The target is the large ribosomal subunit protein uL11m from leotiomyceta.

Target sequence: MSKGRAAGGVDQIVKLIVGAGQASPSPPVGPALGSKGVKSMDFCKEFNARTAHITTGTPMPCRVVVRPDRSFTFDVRTPHTSWLLLNAADAPVKKGSRKGASNPGHETVGSISLKHVYEIAKIKQTELRLSGLSLEGLCRSIIFQAKSIGINVVP

Starting nanobody, numbered sequentially along the chain: EVQLLESGGGLVQPGGSLRLSCAASGFTVSSYWMSWVRQAPGKGPEWVSGITPGSDEGYYADSVKGRFTISRDNSKNTLYLQMNSLRAEDTAVYYCARHTGENRNIYDAYRGQGTLVTVSS

Folding the sequences together gives this model.
Amino acid sequence: MSKGRAAGGVDQIVKLIVGAGQASPSPPVGPALGSKGVKSMDFCKEFNARTAHITTGTPMPCRVVVRPDRSFTFDVRTPHTSWLLLNAADAPVKKGSRKGASNPGHETVGSISLKHVYEIAKIKQTELRLSGLSLEGLCRSIIFQAKSIGINVVP
Amino acid sequence: EVQLLESGGGLVQPGGSLRLSCAASGFTVSSYWMSWVRQAPGKGPEWVSGITPGSDEGYYADSVKGRFTISRDNSKNTLYLQMNSLRAEDTAVYYCARHTGENRNIYDAYRGQGTLVTVSS
């Protein structure tokens, strides 16, 4: 029997950003998953277990697949590259989150070193879809992205 | 037209109990994730408790776990919050809130006007 035969329905995708180790059935997680019939506490326990080795509160993109029978699986990805860059650069906080430059090329929001770029590349390389890319290639992409959001990269 | 009317607030001594009610109209309470949210003077809103659509599973913030119980009566289309062992830090305006898949967070949820709970000697 194929995965797609359950009850004549189709899988539903719920996209969330959840702090490492901080999943709880509170909003937004509870309403997002509860509206699809998922027991939110089951997700929270597994998410927190899988992210126990990560700095608490690190925002982790999460893609939850909910099947018609209300079972679920999920995939946890590394934080968005922009978040990692802004965090490493200690960029100013605006409206509760760090923001890139409004006018990149004319203003900066912080600086990072090549060591920071290397560490971010190592983090991103742990994602399955990126695991086949070289660290050098990832570093070049990250440097380009840093410049696009107003972060100076220094040796 | 969607309406939520909270009631049952008042003045209570530490260690006391209150039961808050939220009478809903214009929608079926059991079809939505419903929450209680509180806002203490000078502070931002804080999620207190929620209940699943359909299955009546209750969830709680760590600060109230073991002291508060969320429930609903579908025949009266009413949500409840039983608050026991109240503490001064529970003093706040309490709001009943309705969530959707689009209005997931406490700032986007439709809420009533609130009921004041004061816990004081």

All structures and outcomes here are computed predictions, not measurements.

## Candidate 1: E57W and R104L

The binder's E57, in CDR2, forms a salt bridge with target K39. Its R104, in CDR3, hydrogen-bonds to the target's K15 backbone and packs against P28 and A32. With both mutations, computed binding goes down sharply. No reliable pose emerges, so lost polar contacts are only a plausible cause, and neither mutation can be blamed alone.

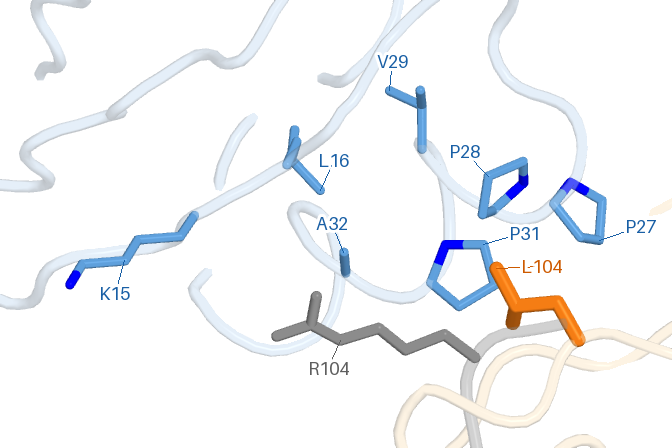
R104L near target K15, P28 and A32, with the old side chain gray, the new one orange and target residues blue. These views use one predicted model apiece and draw its polar contacts as dashes; some don't hold up in repeat predictions, and the text doesn't count them.

## Candidate 2: W33M and I106V

The binder's W33, in CDR1, lies against target G30 and P31, while I106, in CDR3, rests on target P27. This candidate is a far poorer predicted binder and cannot be placed with confidence. Methionine may be a poor substitute for a flat ring against glycine and proline, though the pair does not isolate that effect.

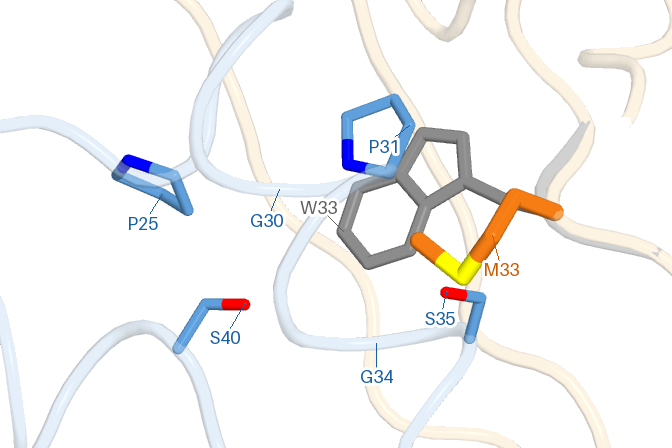
W33M laid onto the earlier pose, near target G30 and P31.

## Candidate 3: P53A, E57D and Y59I

In CDR2, P53 contacts target G34, E57 pairs with target K39, and Y59 covers target P25 and M41. Together, the mutations are expected to enhance affinity, and this becomes the running best.

A53 and D57 make no lasting contact, I59 keeps only target P25, and the binder's W33 gains target P27. With so much contact lost, the improvement has no clear explanation. Smaller side chains may let the binder settle differently.

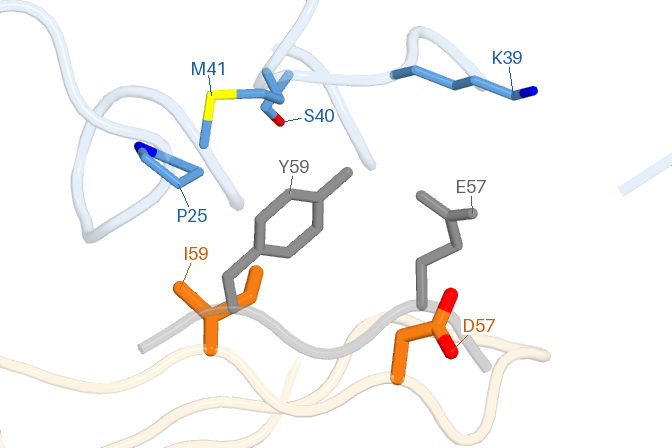
Y59I and E57D beside target P25, K39 and M41.

## Candidate 4: H99D

H99, in CDR3, sits against target P27 and P31. Aspartate here is far inferior to the running best by the score, and yields no dependable pose. A small, charged carboxylate probably pays a high price for shedding water beside nonpolar proline rings.

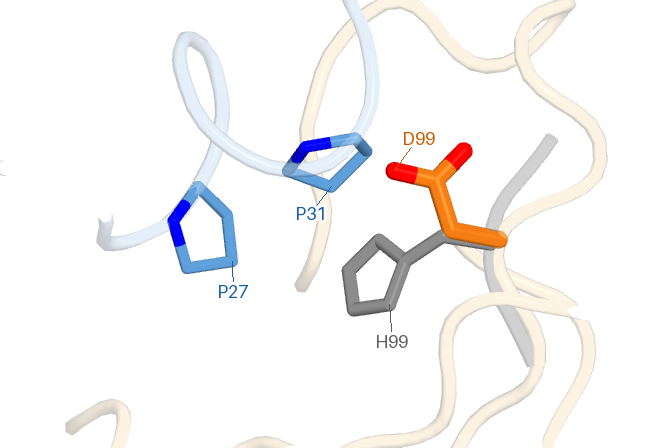
H99D laid onto the earlier pose, beside target P27 and P31.

## Candidate 5: R104Y

The binder's R104 reaches the target's K15 backbone and lies along P28 and A32. The tyrosine variant is expected to be a much weaker binder, and its placement is uncertain. Arginine likely suits this site because it combines a flexible stem for packing with a tip that donates hydrogen bonds.

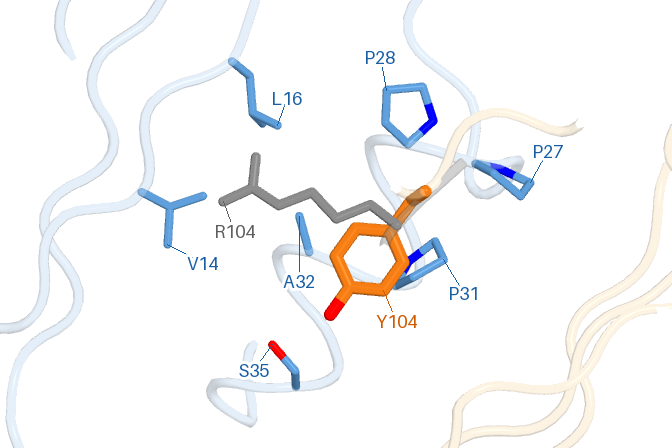
R104Y near target L16, P28 and A32.

## Candidate 6: W33L, I59E and H99W

The binder's W33 contacts target P27, G30 and P31, I59 meets target P25, and H99 touches target P27 and P31. Computed binding drops steeply, leaving no trustworthy pose. A smaller side chain, a new charge and a bulkier ring could each disturb the fit against these prolines.

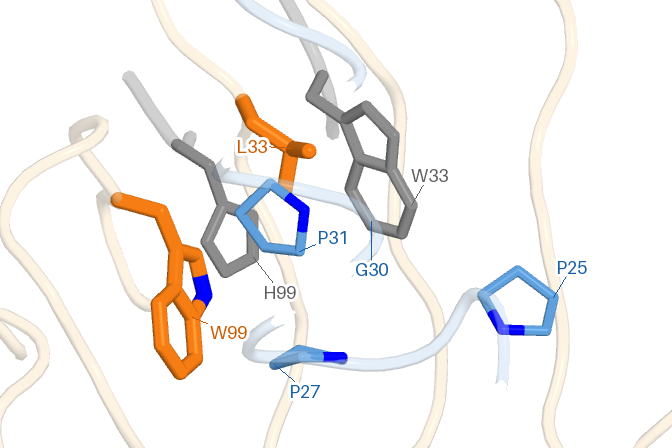
W33L and H99W near target P27, G30 and P31.

## Candidate 7: G54E

G54, in CDR2, has no consistent contact with the target. Glutamate here is expected to reduce affinity greatly. Without a reliable pose, contacts cannot explain why, but the loop may need glycine's small size or backbone freedom.

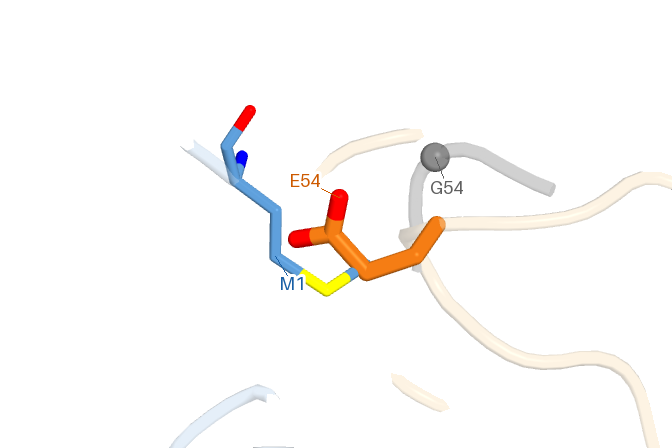
G54E laid onto the earlier pose, with target M1.

## Candidate 8: G54L and N105M

The binder's G54 has no regular partner on the target, and N105, in CDR3, only grazes target P27 and P28. The candidate is a much poorer predicted binder, with no settled pose. This again suggests a need for glycine, although N105M may contribute.

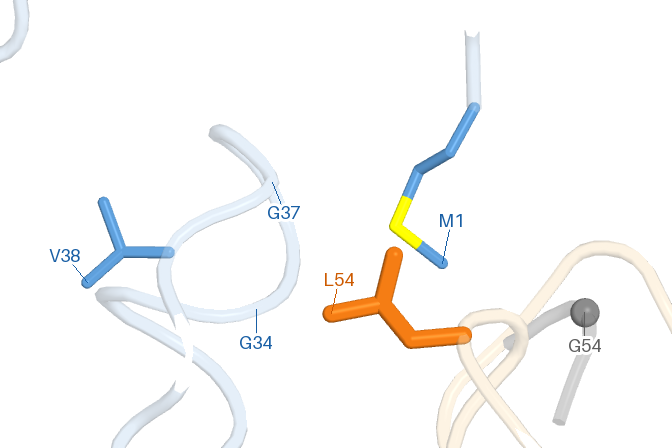
G54L laid onto the earlier pose, near target G34, G37 and V38.

## Candidate 9: G101A and I106V

In CDR3, G101 brushes target P31 and S35, and I106 leans on target P27. The pair is superior by the score and is carried forward.

V106 keeps the proline contact, while A101 extends its light touch to target A32 and K36. The added methyl may fill space beside the target helix or steady the loop, though neither mutation is tested alone. Since valine is tolerated here, W33M becomes the likelier problem in candidate 2.

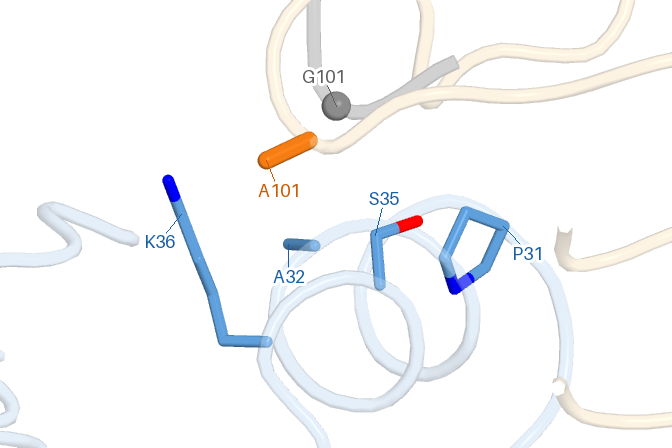
G101A beside target P31, A32, S35 and K36.

## Candidate 10: I59Y

The binder's I59 touches target P25, and this mutation restores the starting tyrosine. Computed binding goes up, giving a new running best.

Y59 packs against target P25 and M41 and hydrogen-bonds to the backbone of target S40. The binder's T52 gains target G34 and G37, while W33 gains target S35 but loses its packing on P27 and a hydrogen bond to the G30 backbone. A ring with a polar tip appears to suit this site, so candidate 3 may have improved despite Y59I.

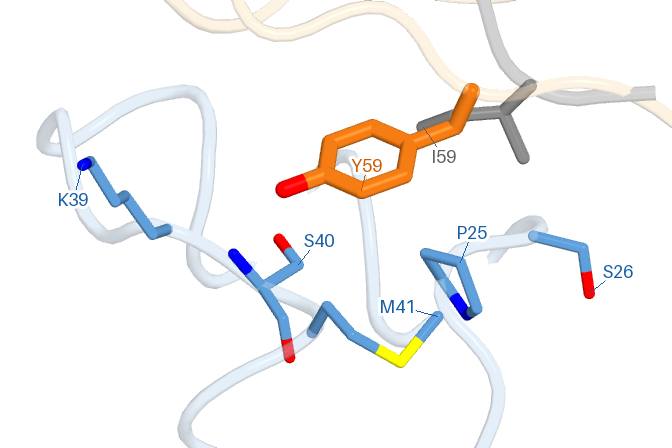
I59Y beside target P25, S40 and M41.

## Candidate 11: T52M

T52, in CDR2, nestles against target G34 and G37. The methionine variant is inferior by the score.

M52 reaches target G37, V38 and K39, and the binder's D57 gains a salt bridge to that lysine. However, the binder's W33 and A53 lose target S35, and A53 loses a backbone hydrogen bond to target G34 that it makes in the running best. The longer side chain probably lifts the loop off the helix.

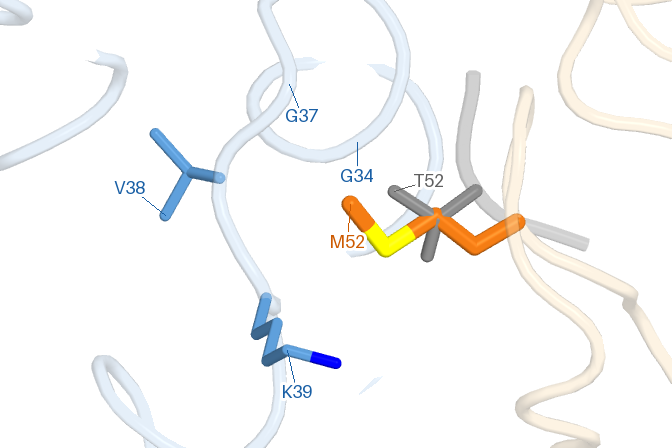
T52M near target G34, G37, V38 and K39.

## Candidate 12: T100S and V106Y

In CDR3, T100 skims target P31 and S35, and V106 rests on target P27. These mutations are expected to reduce affinity substantially.

S100 has no stable contact, and Y106 shifts to target P28 and A32. The binder's framework residue W47 gains target P25, but W33 loses target S35, and A101 loses its packing on target A32 and its backbone hydrogen bond to S35. The bulky tyrosine may displace CDR3, though T100S could share the blame.

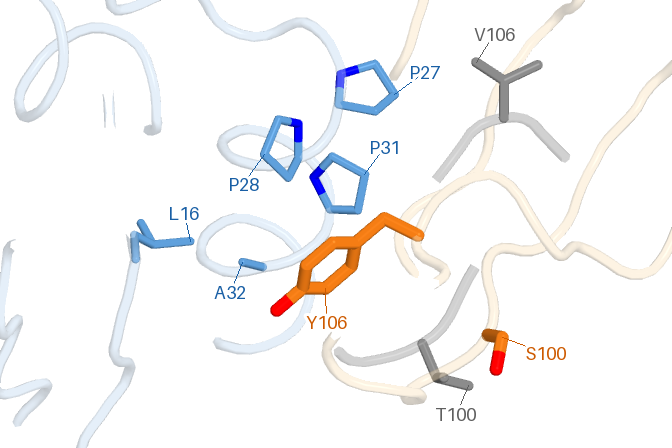
V106Y and T100S near target P27, P28 and A32, with the old binder laid onto the new pose.

## Candidate 13: H99M and R104I

The binder's H99 now contacts target P31, while R104 still engages target K15, P28 and A32. Computed binding falls a long way.

M99 retains target P31, and I104 packs against target P28, P31 and A32, but the hydrogen bond to K15 is gone. As candidate 5 also suggests, packing probably cannot replace arginine's polar tip. The effect of H99M remains unresolved.

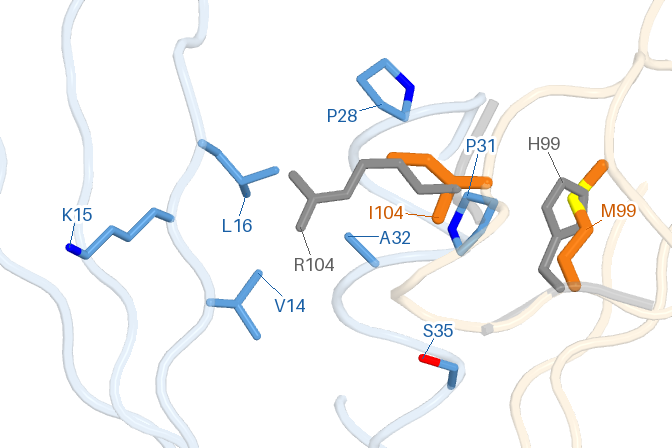
R104I and H99M near target K15, P28, P31 and A32.

## Candidate 14: T52Q and T100S

The binder's T52 fits against target G34 and G37, and T100 lightly touches target P31 and S35. This candidate is expected to be a weaker binder.

Q52 hydrogen-bonds to the backbone of target G34 and V38, and S100 keeps threonine's faint contacts. Yet the binder's W33 and A53 lose the same contacts as with T52M, suggesting that position 52 needs a short side chain regardless of polarity.

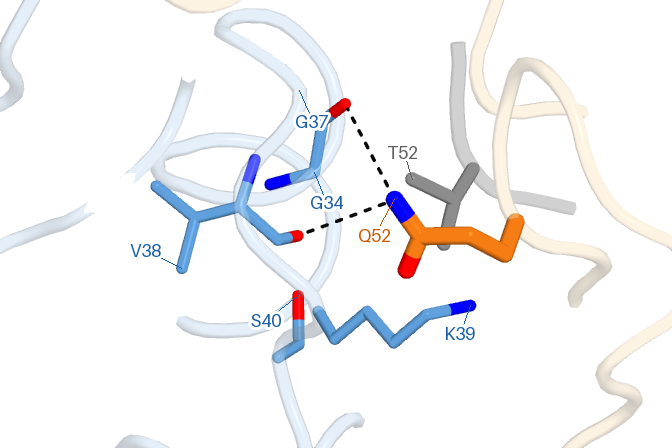
T52Q beside target G34, G37 and V38.

## Candidate 15: T100N

The binder's T100 makes only glancing contact with target P31 and S35. Asparagine gives a poorer predicted binder. N100 just brushes target S35, while neighboring A101 loses target A32 and its hydrogen bond to S35. Threonine may therefore matter mainly by positioning its neighbor.

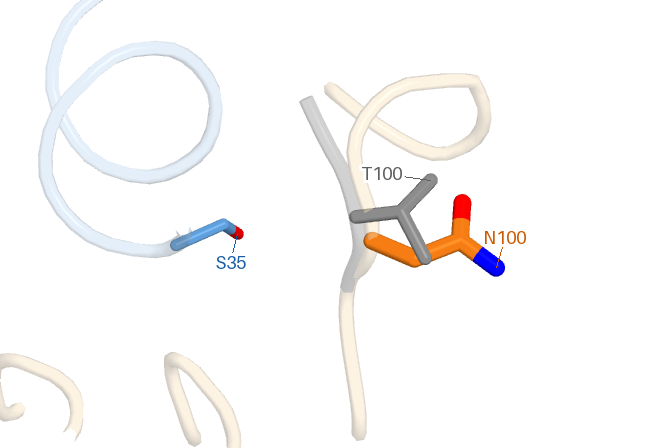
T100N beside target S35.

## Candidate 16: G54L and Y59F

The binder's G54 now grazes target R70, while Y59 contacts target P25 and M41 and bonds to the S40 backbone. The candidate is far inferior by the score.

L54 meets target G37, and F59 keeps its packing but lacks the hydroxyl for the hydrogen bond. The binder's H99 gains target P27, but W33 and T52 lose target G34, and W33 also loses S35. Crowding at position 54 and the missing bond could both contribute.

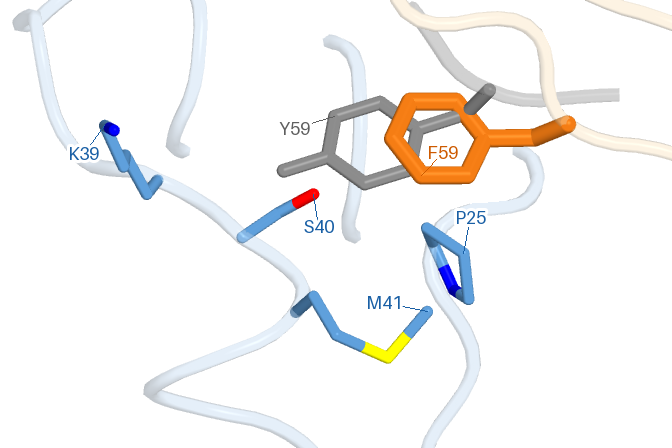
Y59F beside target P25, S40 and M41.

## What the predictions favor

Candidate 10 is the overall best, carrying P53A, E57D, G101A and I106V. It is a far better predicted binder than the start, and its interface is modelled with moderate confidence.

Final sequence: EVQLLESGGGLVQPGGSLRLSCAASGFTVSSYWMSWVRQAPGKGPEWVSGITAGSDDGYYADSVKGRFTISRDNSKNTLYLQMNSLRAEDTAVYYCARHTAENRNVYDAYRGQGTLVTVSS

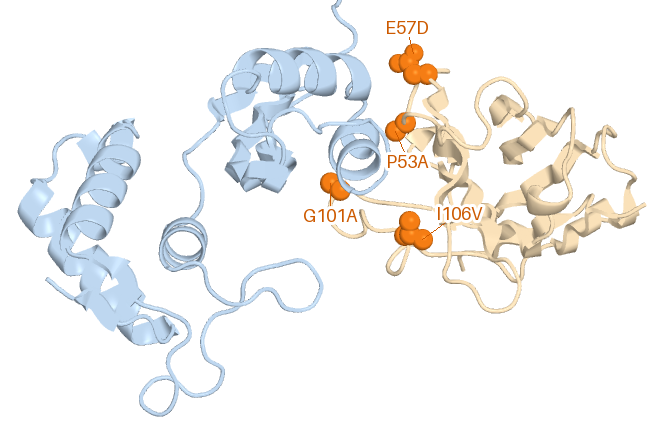
The final complex, with the target pale blue, the binder pale orange and side chains that differ from the start as orange spheres.

Against the target's proline-rich stretch from P25 to P31, the predictions favor rings and compact nonpolar groups, supplied by the binder's W33, W47, Y59, H99 and V106. They also favor side chains that both pack and hydrogen-bond to the target backbone: Y59 to target S40, and R104 to target K15.

Beside the target helix around A32, G34 and S35, small residues fare best. The binder's T52, A53 and A101 sit close, with both alanines forming hydrogen bonds through their backbones, while G54 and T100 probably support the loop shapes. A salt bridge to target K39 appears optional, since the binder's D57 simply packs against it.

The predictions argue against lengthening binder positions 52 and 54, placing an acid against the prolines, or replacing R104. With less certainty, they also disfavor bulk at position 106 and loss of the W33 ring.